Biochemist: How does a nanobody grip a site where greasy side chains lie among arginines and glutamines, many of them on loops? The target is bacterial hydroxymethylglutaryl-CoA reductase.

Target sequence: MVSIPPFLLRRLYVKGSLRRTDDGFEFQLRNQLGSGYARQMLPLKVNGKEVPLEQCSFSVDGQETPFTAVTPERPFTLALNRTTIVKVRGVPLEPGTHKVAMGFVVQGFGALSFDFTDVVS

Starting nanobody: EVQLVESGGGLVQPGRSLTLSCAASGFTASFVMMGWYRQAPGKQRELVAAIFDGASGEADSVKGRFTISRDNAKNSIYLQMNSLRPEDTALYYCALVEFYITGDRVRSYDYWGQGTQVTVSS

Here is the predicted structure of the unmutated complex.
Amino acid sequence: MVSIPPFLLRRLYVKGSLRRTDDGFEFQLRNQLGSGYARQMLPLKVNGKEVPLEQCSFSVDGQETPFTAVTPERPFTLALNRTTIVKVRGVPLEPGTHKVAMGFVVQGFGALSFDFTDVVS
Amino acid sequence: EVQLVESGGGLVQPGRSLTLSCAASGFTASFVMMGWYRQAPGKQRELVAAIFDGASGEADSVKGRFTISRDNAKNSIYLQMNSLRPEDTALYYCALVEFYITGDRVRSYDYWGQGTQVTVSS
Repeated sequence: MVSIPPFLLRRLYVKGSLRRTDDGFEFQLRNQLGSGYARQMLPLKVNGKEVPLEQCSFSVDGQETPFTAVTPERPFTLALNRTTIVKVRGVPLEPGTHKVAMGFVVQGFGALSFDFTDVVS
Repeated sequence: EVQLVESGGGLVQPGRSLTLSCAASGFTASFVMMGWYRQAPGKQRELVAAIFDGASGEADSVKGRFTISRDNAKNSIYLQMNSLRPEDTALYYCALVEFYITGDRVRSYDYWGQGTQVTVSS
């Protein structure tokens, strides 16, 4: 099965949006790739270390969806040209360069993933 | 029948530029990914750049030097290769993937051109 390359999916990430928060960090996604639904989120990785699903959520226009709430019955869709914030709790990031990897199961395409590297100041 | 016709390969000096072209015809799927792969002697074929729907990208090994683009009216893709290096020497293949999506199943069919040789040498 041919999968969508990670470097195409990396375009979801808004360059420069990785930032620290009071209890962790966040970053932004903006969908310019077209239609798709995530039926399941996989554990996010920070510098190679997995983050529990319970510590991650999406925020769109102030409405939060935990990664654990994404199921085949309740899929999550990144709206075209909308900014989605990914919030991560309980993982402090030091200033400097970090690599973040996301994985998810998309209806019709199976498991997809990408990573990005960016700087936290 | 899906047909892919590549052109634009050749012998060039390091630091120069080259543009590859691929014209595609005969595909029927609504969701199509097109891209460029390359294979150097003794190496595995690797993806260099791809376009899917409204997005395009290049592999990290060539990012900043190679750019993929598409002309939808001609069903053609192009690979602009700048700052060429001897390591870019390879047979470059155009590829097209048709995706057929039914519910939560995906079927895909891969099609390949015959390849166009790029040689970067003094």

Structural biologist: It has to cover the nonpolar surface without stranding polar groups away from water. Every structure and effect on binding here is a computed prediction, presumably a reasonable guess, and none is measured. Numbering runs sequentially along each chain, without an antibody scheme.

Biochemist: The starting nanobody is our parent sequence. What does G57->I in CDR2 do?

Structural biologist: The parent has no reliable placement on the target, so G57's partners are unknown. The change is expected to reduce affinity, and this design's placement is also uncertain.

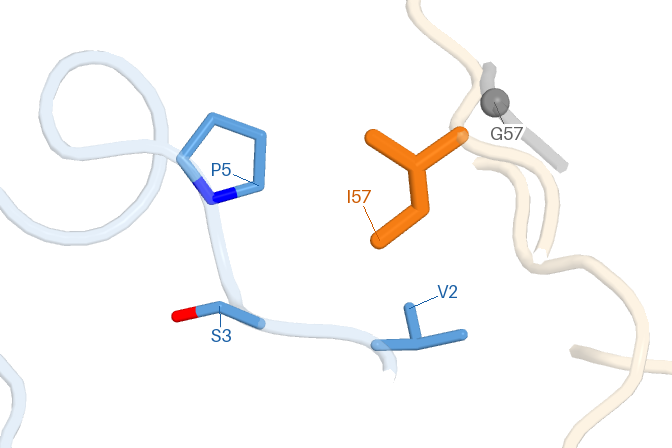
G57->I near target V2, S3 and P5, with the old binder overlaid on the new pose, the old side chain gray, the new one orange and target residues blue. The close-ups each come from a single predicted structure, whose polar contacts are dashed; the description keeps to bonds found in a majority of the models.

Biochemist: And E58->Y, next door?

Structural biologist: I can't assign contacts to E58. Predicted binding is weaker with an aromatic ring replacing the acid, though no dependable structure shows why.

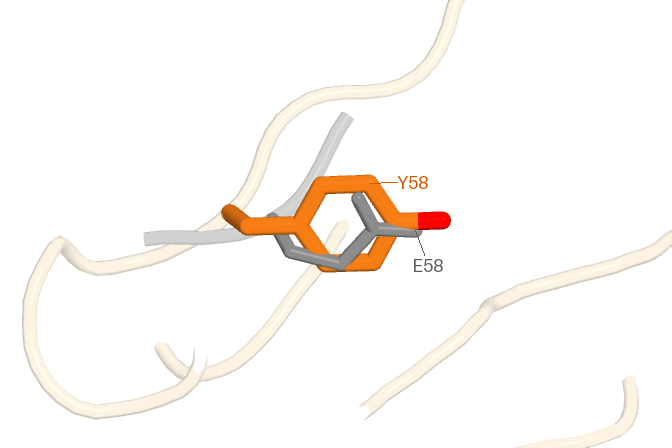
E58->Y, with the old binder overlaid on the new pose and no target residue close enough to draw.

Biochemist: What about A50->G in CDR2?

Structural biologist: That removes a methyl group whose surroundings are unclear, and it is expected to hurt. Lost packing or a looser backbone could be responsible.

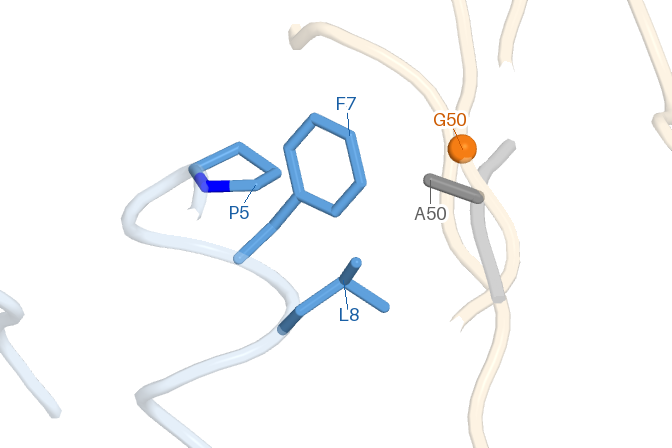
A50->G with target P5, F7 and L8.

Biochemist: Suppose CDR1 takes M33->G?

Structural biologist: The methionine's partners are uncertain too. Its removal is predicted to be harmful. Losing a long nonpolar side chain may leave a gap, but the pose is too doubtful to tell.

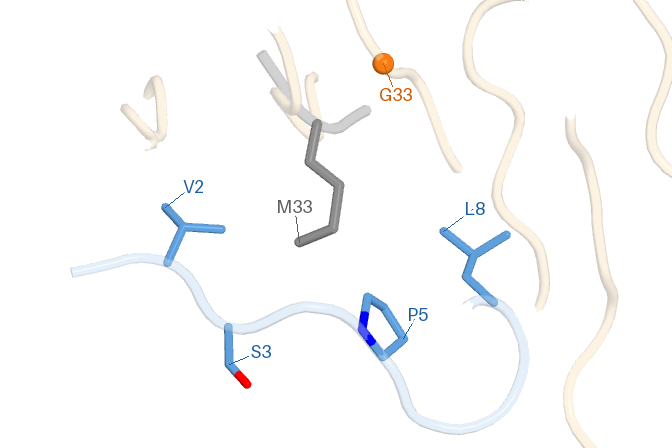
M33->G with target V2, S3, P5 and L8.

Biochemist: How does V106->A in CDR3 fare?

Structural biologist: V106 has no contacts I can trust at this stage. Predicted binding is essentially unchanged and the placement remains unsettled, so the parent keeps valine.

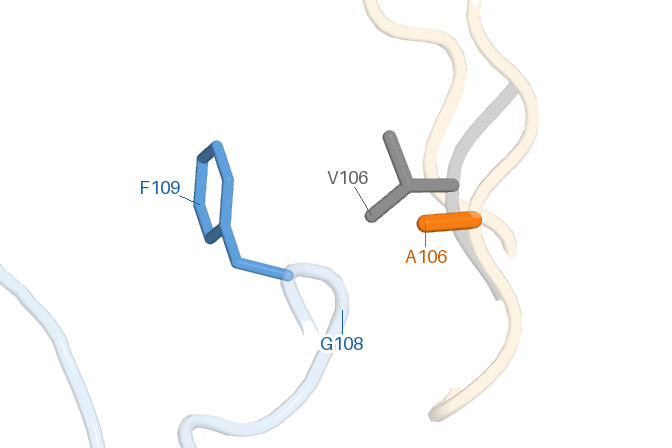
V106->A with target G108 and F109.

Biochemist: Back in CDR2, what about G57->N?

Structural biologist: Again the glycine's neighbours are unknown, and predicted binding is reduced. Since polar asparagine and nonpolar isoleucine both fare worse, the position may need glycine's small size or backbone freedom.

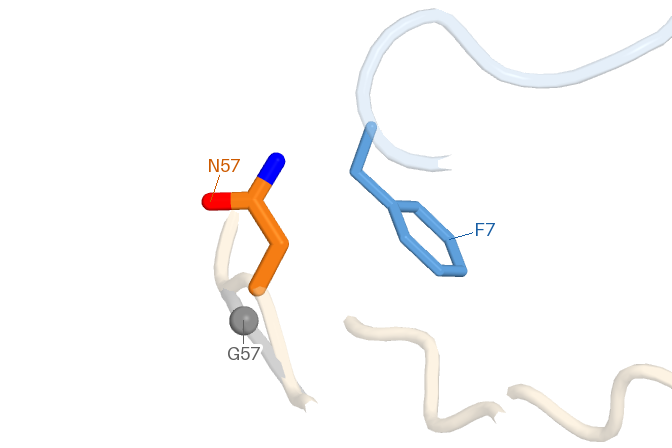
G57->N near target F7, with the old binder overlaid on the new pose.

Biochemist: And G54->E in the same loop?

Structural biologist: I can't place G54 against the target. Glutamate is predicted to be harmless, but it brings neither a gain nor a clear pose, and glycine stays.

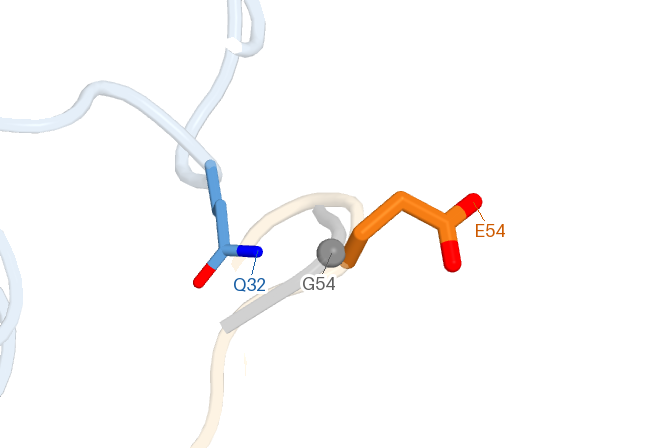
G54->E with target Q32.

Biochemist: What happens with F99->N in CDR3?

Structural biologist: What the ring touches is unresolved in this parent. The change is expected to reduce affinity, perhaps because a small amide offers less nonpolar surface, though no reliable contacts confirm that.

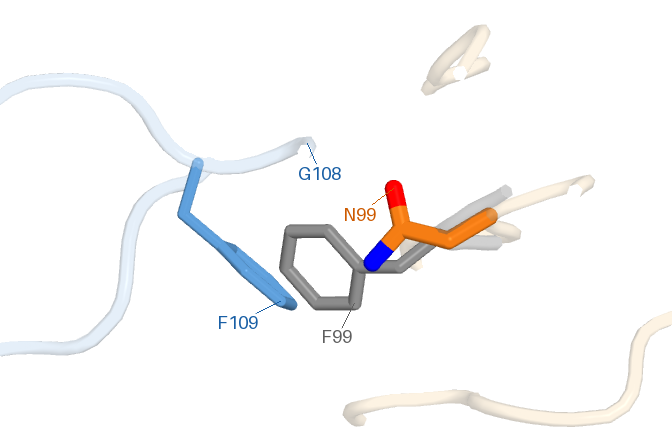
F99->N near target G108 and F109, with the old binder overlaid on the new pose.

Biochemist: And D104->W, further along CDR3?

Structural biologist: D104 can't be located on the target yet either. Tryptophan is expected to hurt, and the complex is too uncertain to explain it. The parent is still the starting sequence.

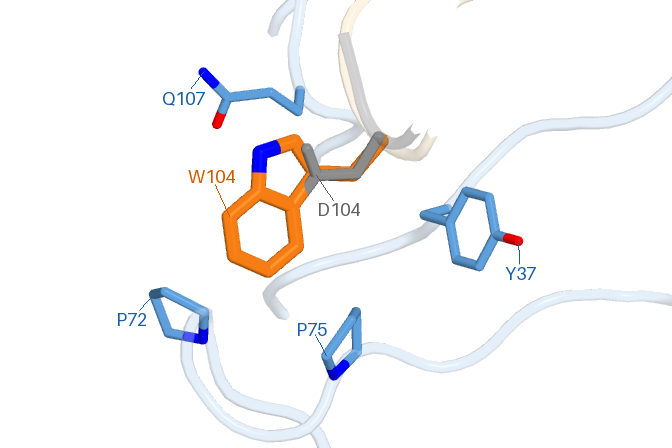
D104->W near target Y37, P72, P75 and Q107, with the old binder overlaid on the new pose.

Biochemist: What does F52->L in CDR2 do?

Structural biologist: F52 has no assignable partners in the starting design. Predicted binding is improved, and this becomes the parent sequence. The nanobody now takes a credible pose, with L52 against target I4. Leucine stays hydrophobic and probably fits where the larger ring is awkward.

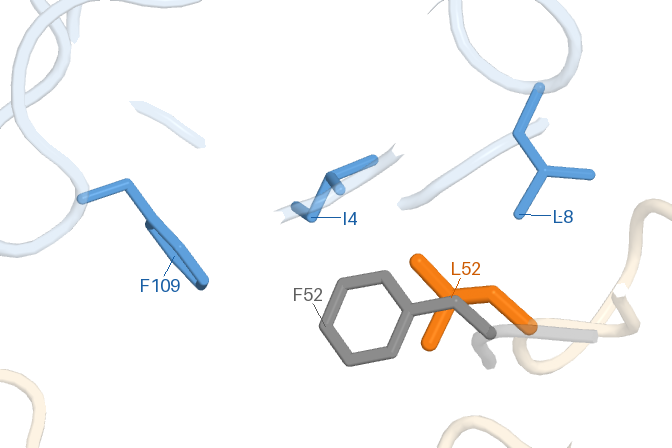
F52->L with target I4, L8 and F109.

Biochemist: On that parent, what about D53->G?

Structural biologist: D53, in CDR2, only grazes target L33. The change is expected to enhance affinity greatly and is carried forward. G53 lightly brushes target Q32 and L33. Elsewhere, binder D104 settles against target Q107, while binder V97 leaves target V2. Glycine adds little contact itself, so I suspect the benefit comes from removing a charge beside a leucine or letting the loop bend differently.

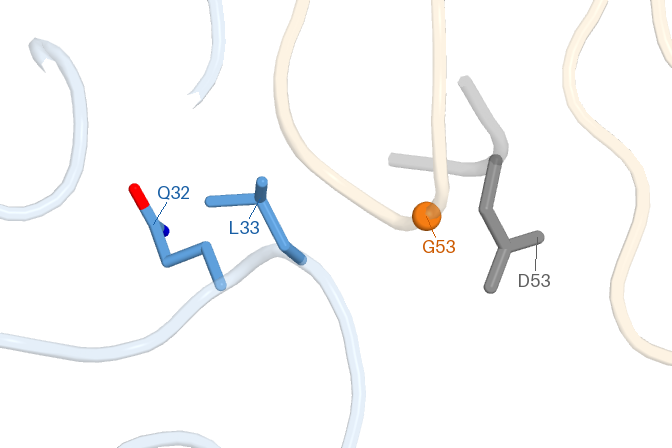
D53->G with target Q32 and L33.

Biochemist: How about F99->Y?

Structural biologist: In this parent, F99 rests on target V2 and F109. Predicted binding is about the same, so phenylalanine stays. Tyrosine keeps the F109 contact and trades V2 packing for a hydrogen bond to the backbone of target S3, which may be an even exchange.

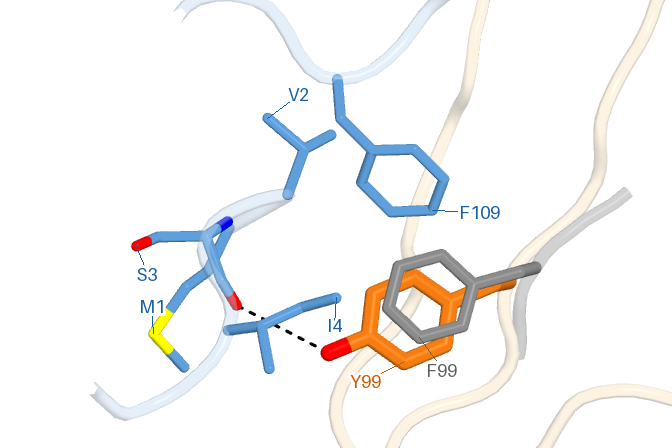
F99->Y with target M1, V2, S3, I4 and F109.

Biochemist: What does E58->Y do in this background?

Structural biologist: E58 makes only glancing contact with target F7. Once more the change is predicted to be harmful. Tyrosine engages F7 no better, binder A59 loses its packing there, and binder D60 loses its salt bridge to target R10. Those losses seem to outweigh a new hydrogen bond from binder D104 to target Q107 and the separation of binder K63 from the similarly charged R10.

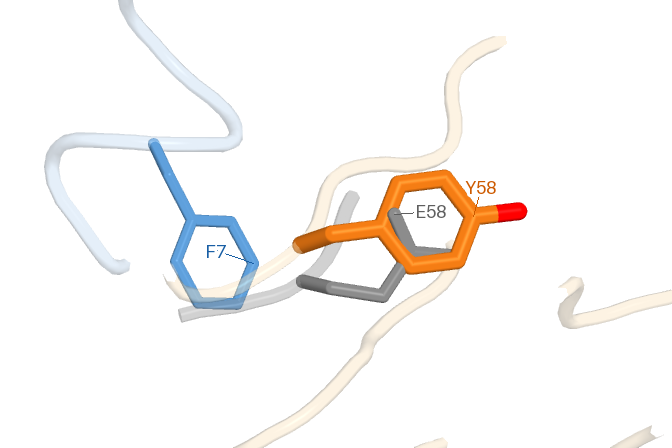
E58->Y with target F7.

Biochemist: And D110->A in CDR3?

Structural biologist: D110 has no consistent contact with the target. Alanine is predicted to be harmless, without enough benefit to be kept. It just reaches target V2, so dropping the charge apparently achieves little alone.

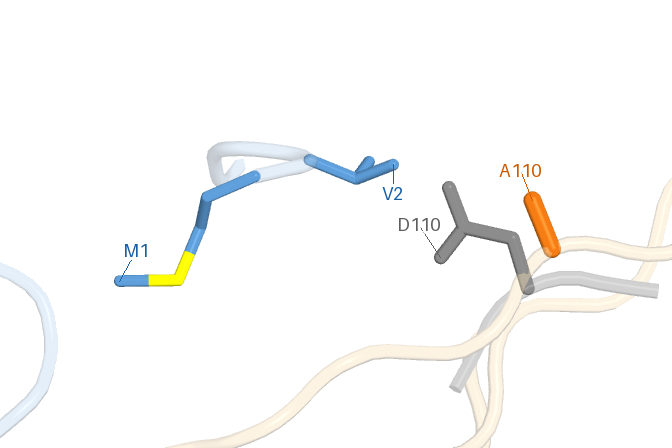
D110->A with target M1 and V2.

Biochemist: What about D110->Q?

Structural biologist: Replacing the same unengaged aspartate with glutamine is expected to help, and the change joins the parent sequence. Q110 lies against target V2, binder V97 returns to V2, and binder S108 hydrogen-bonds to its backbone. Binder V106 also meets target M1. Glutamine is neutral like alanine but longer, and that reach plausibly helps CDR3 close around the start of the target chain.

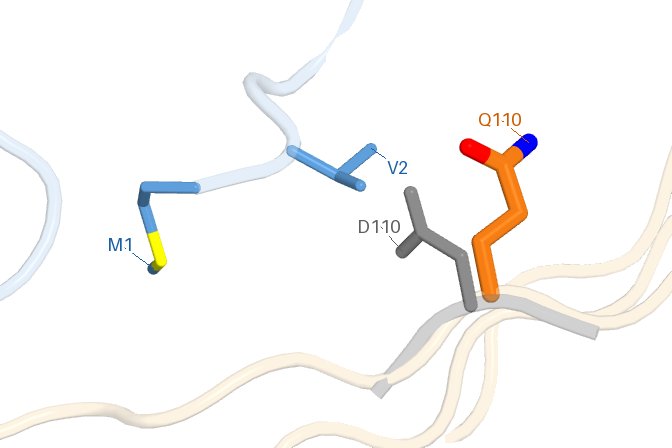
D110->Q with target M1 and V2.

Biochemist: How does A50->F fare?

Structural biologist: A50 now nestles against target F7 and L8. Predicted binding is much weaker, so alanine stays. The ring contacts target P5 instead, binder M33 loses target L8, and binder S108 loses its packing on target V2, although the backbone of binder G103 gains a hydrogen bond to target Q107. The ring probably overfills a small space. Given the earlier glycine result, a methyl seems the best fit among those tried.

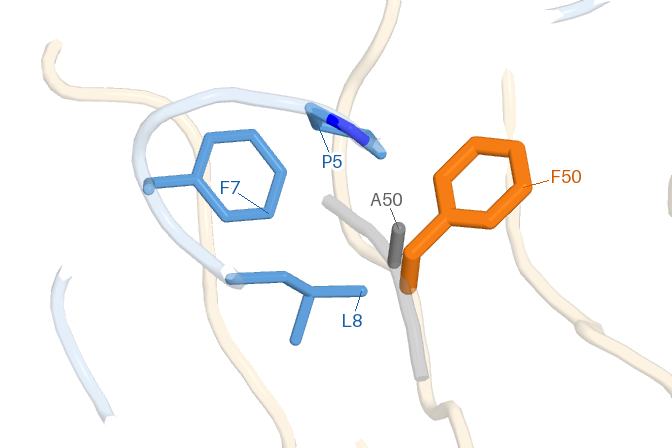
A50->F with target P5, F7 and L8.

Biochemist: And L52->F?

Structural biologist: L52 sits against target I4. Restoring phenylalanine is expected to reduce affinity sharply. The ring touches target I4 and L33, and CDR3 gains contacts: I101 with target F109, a D104 salt bridge with target R39, and a V106 backbone hydrogen bond with target G108. However, binder F31, D104 and S108 lose their packing on target G34, Q107 and V2, respectively. The extra bulk may shift the whole interface, though the contacts alone don't explain so large a penalty.

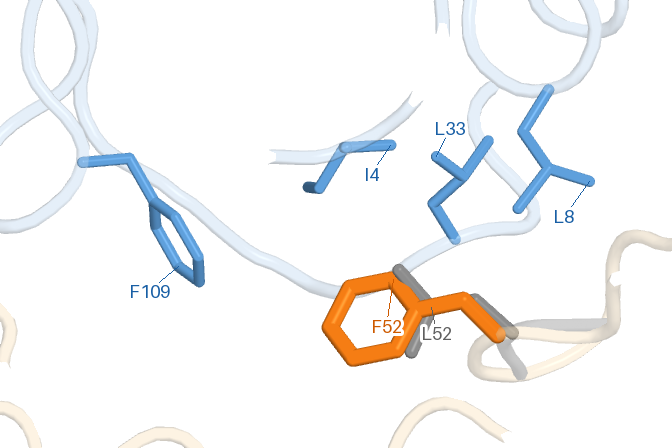
L52->F with target I4, L8, L33 and F109.

Biochemist: Which design comes out best overall?

Structural biologist: The one carrying F52->L, D53->G and D110->Q. Its interface is confidently modelled, and its predicted binding is far stronger than the starting nanobody's.

Its sequence: EVQLVESGGGLVQPGRSLTLSCAASGFTASFVMMGWYRQAPGKQRELVAAILGGASGEADSVKGRFTISRDNAKNSIYLQMNSLRPEDTALYYCALVEFYITGDRVRSYQYWGQGTQVTVSS

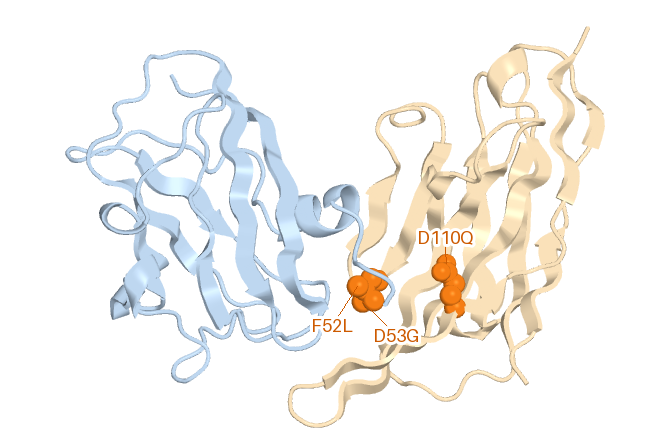
The whole final complex, with the target pale blue, the binder pale orange and side chains that differ from the start as orange spheres.

Biochemist: So what does this target want from a binder?

Structural biologist: The predictions favor close nonpolar packing along the target's first residues. Binder M33, L47, A50, L52 and A59 cover the patch formed by target I4, P5, F7 and L8. In CDR3, V97, S108 and Q110 surround target V2, while F99 and V106 meet target F109.

Polar contacts complete the modelled interface. The backbones of binder G54, S56 and D104 hydrogen-bond to target Q32, R11 and G108, respectively, and binder D60 pairs with target R10.

On the binder, the predictions favor alanine at 50, leucine at 52, glycine at 53 and 57, methionine over glycine at 33, an aromatic ring at 99, and a neutral side chain with glutamine's reach at 110. They argue against aromatic bulk at 50, 52, 58 and 104, and against aspartate at 53, beside the target's L33.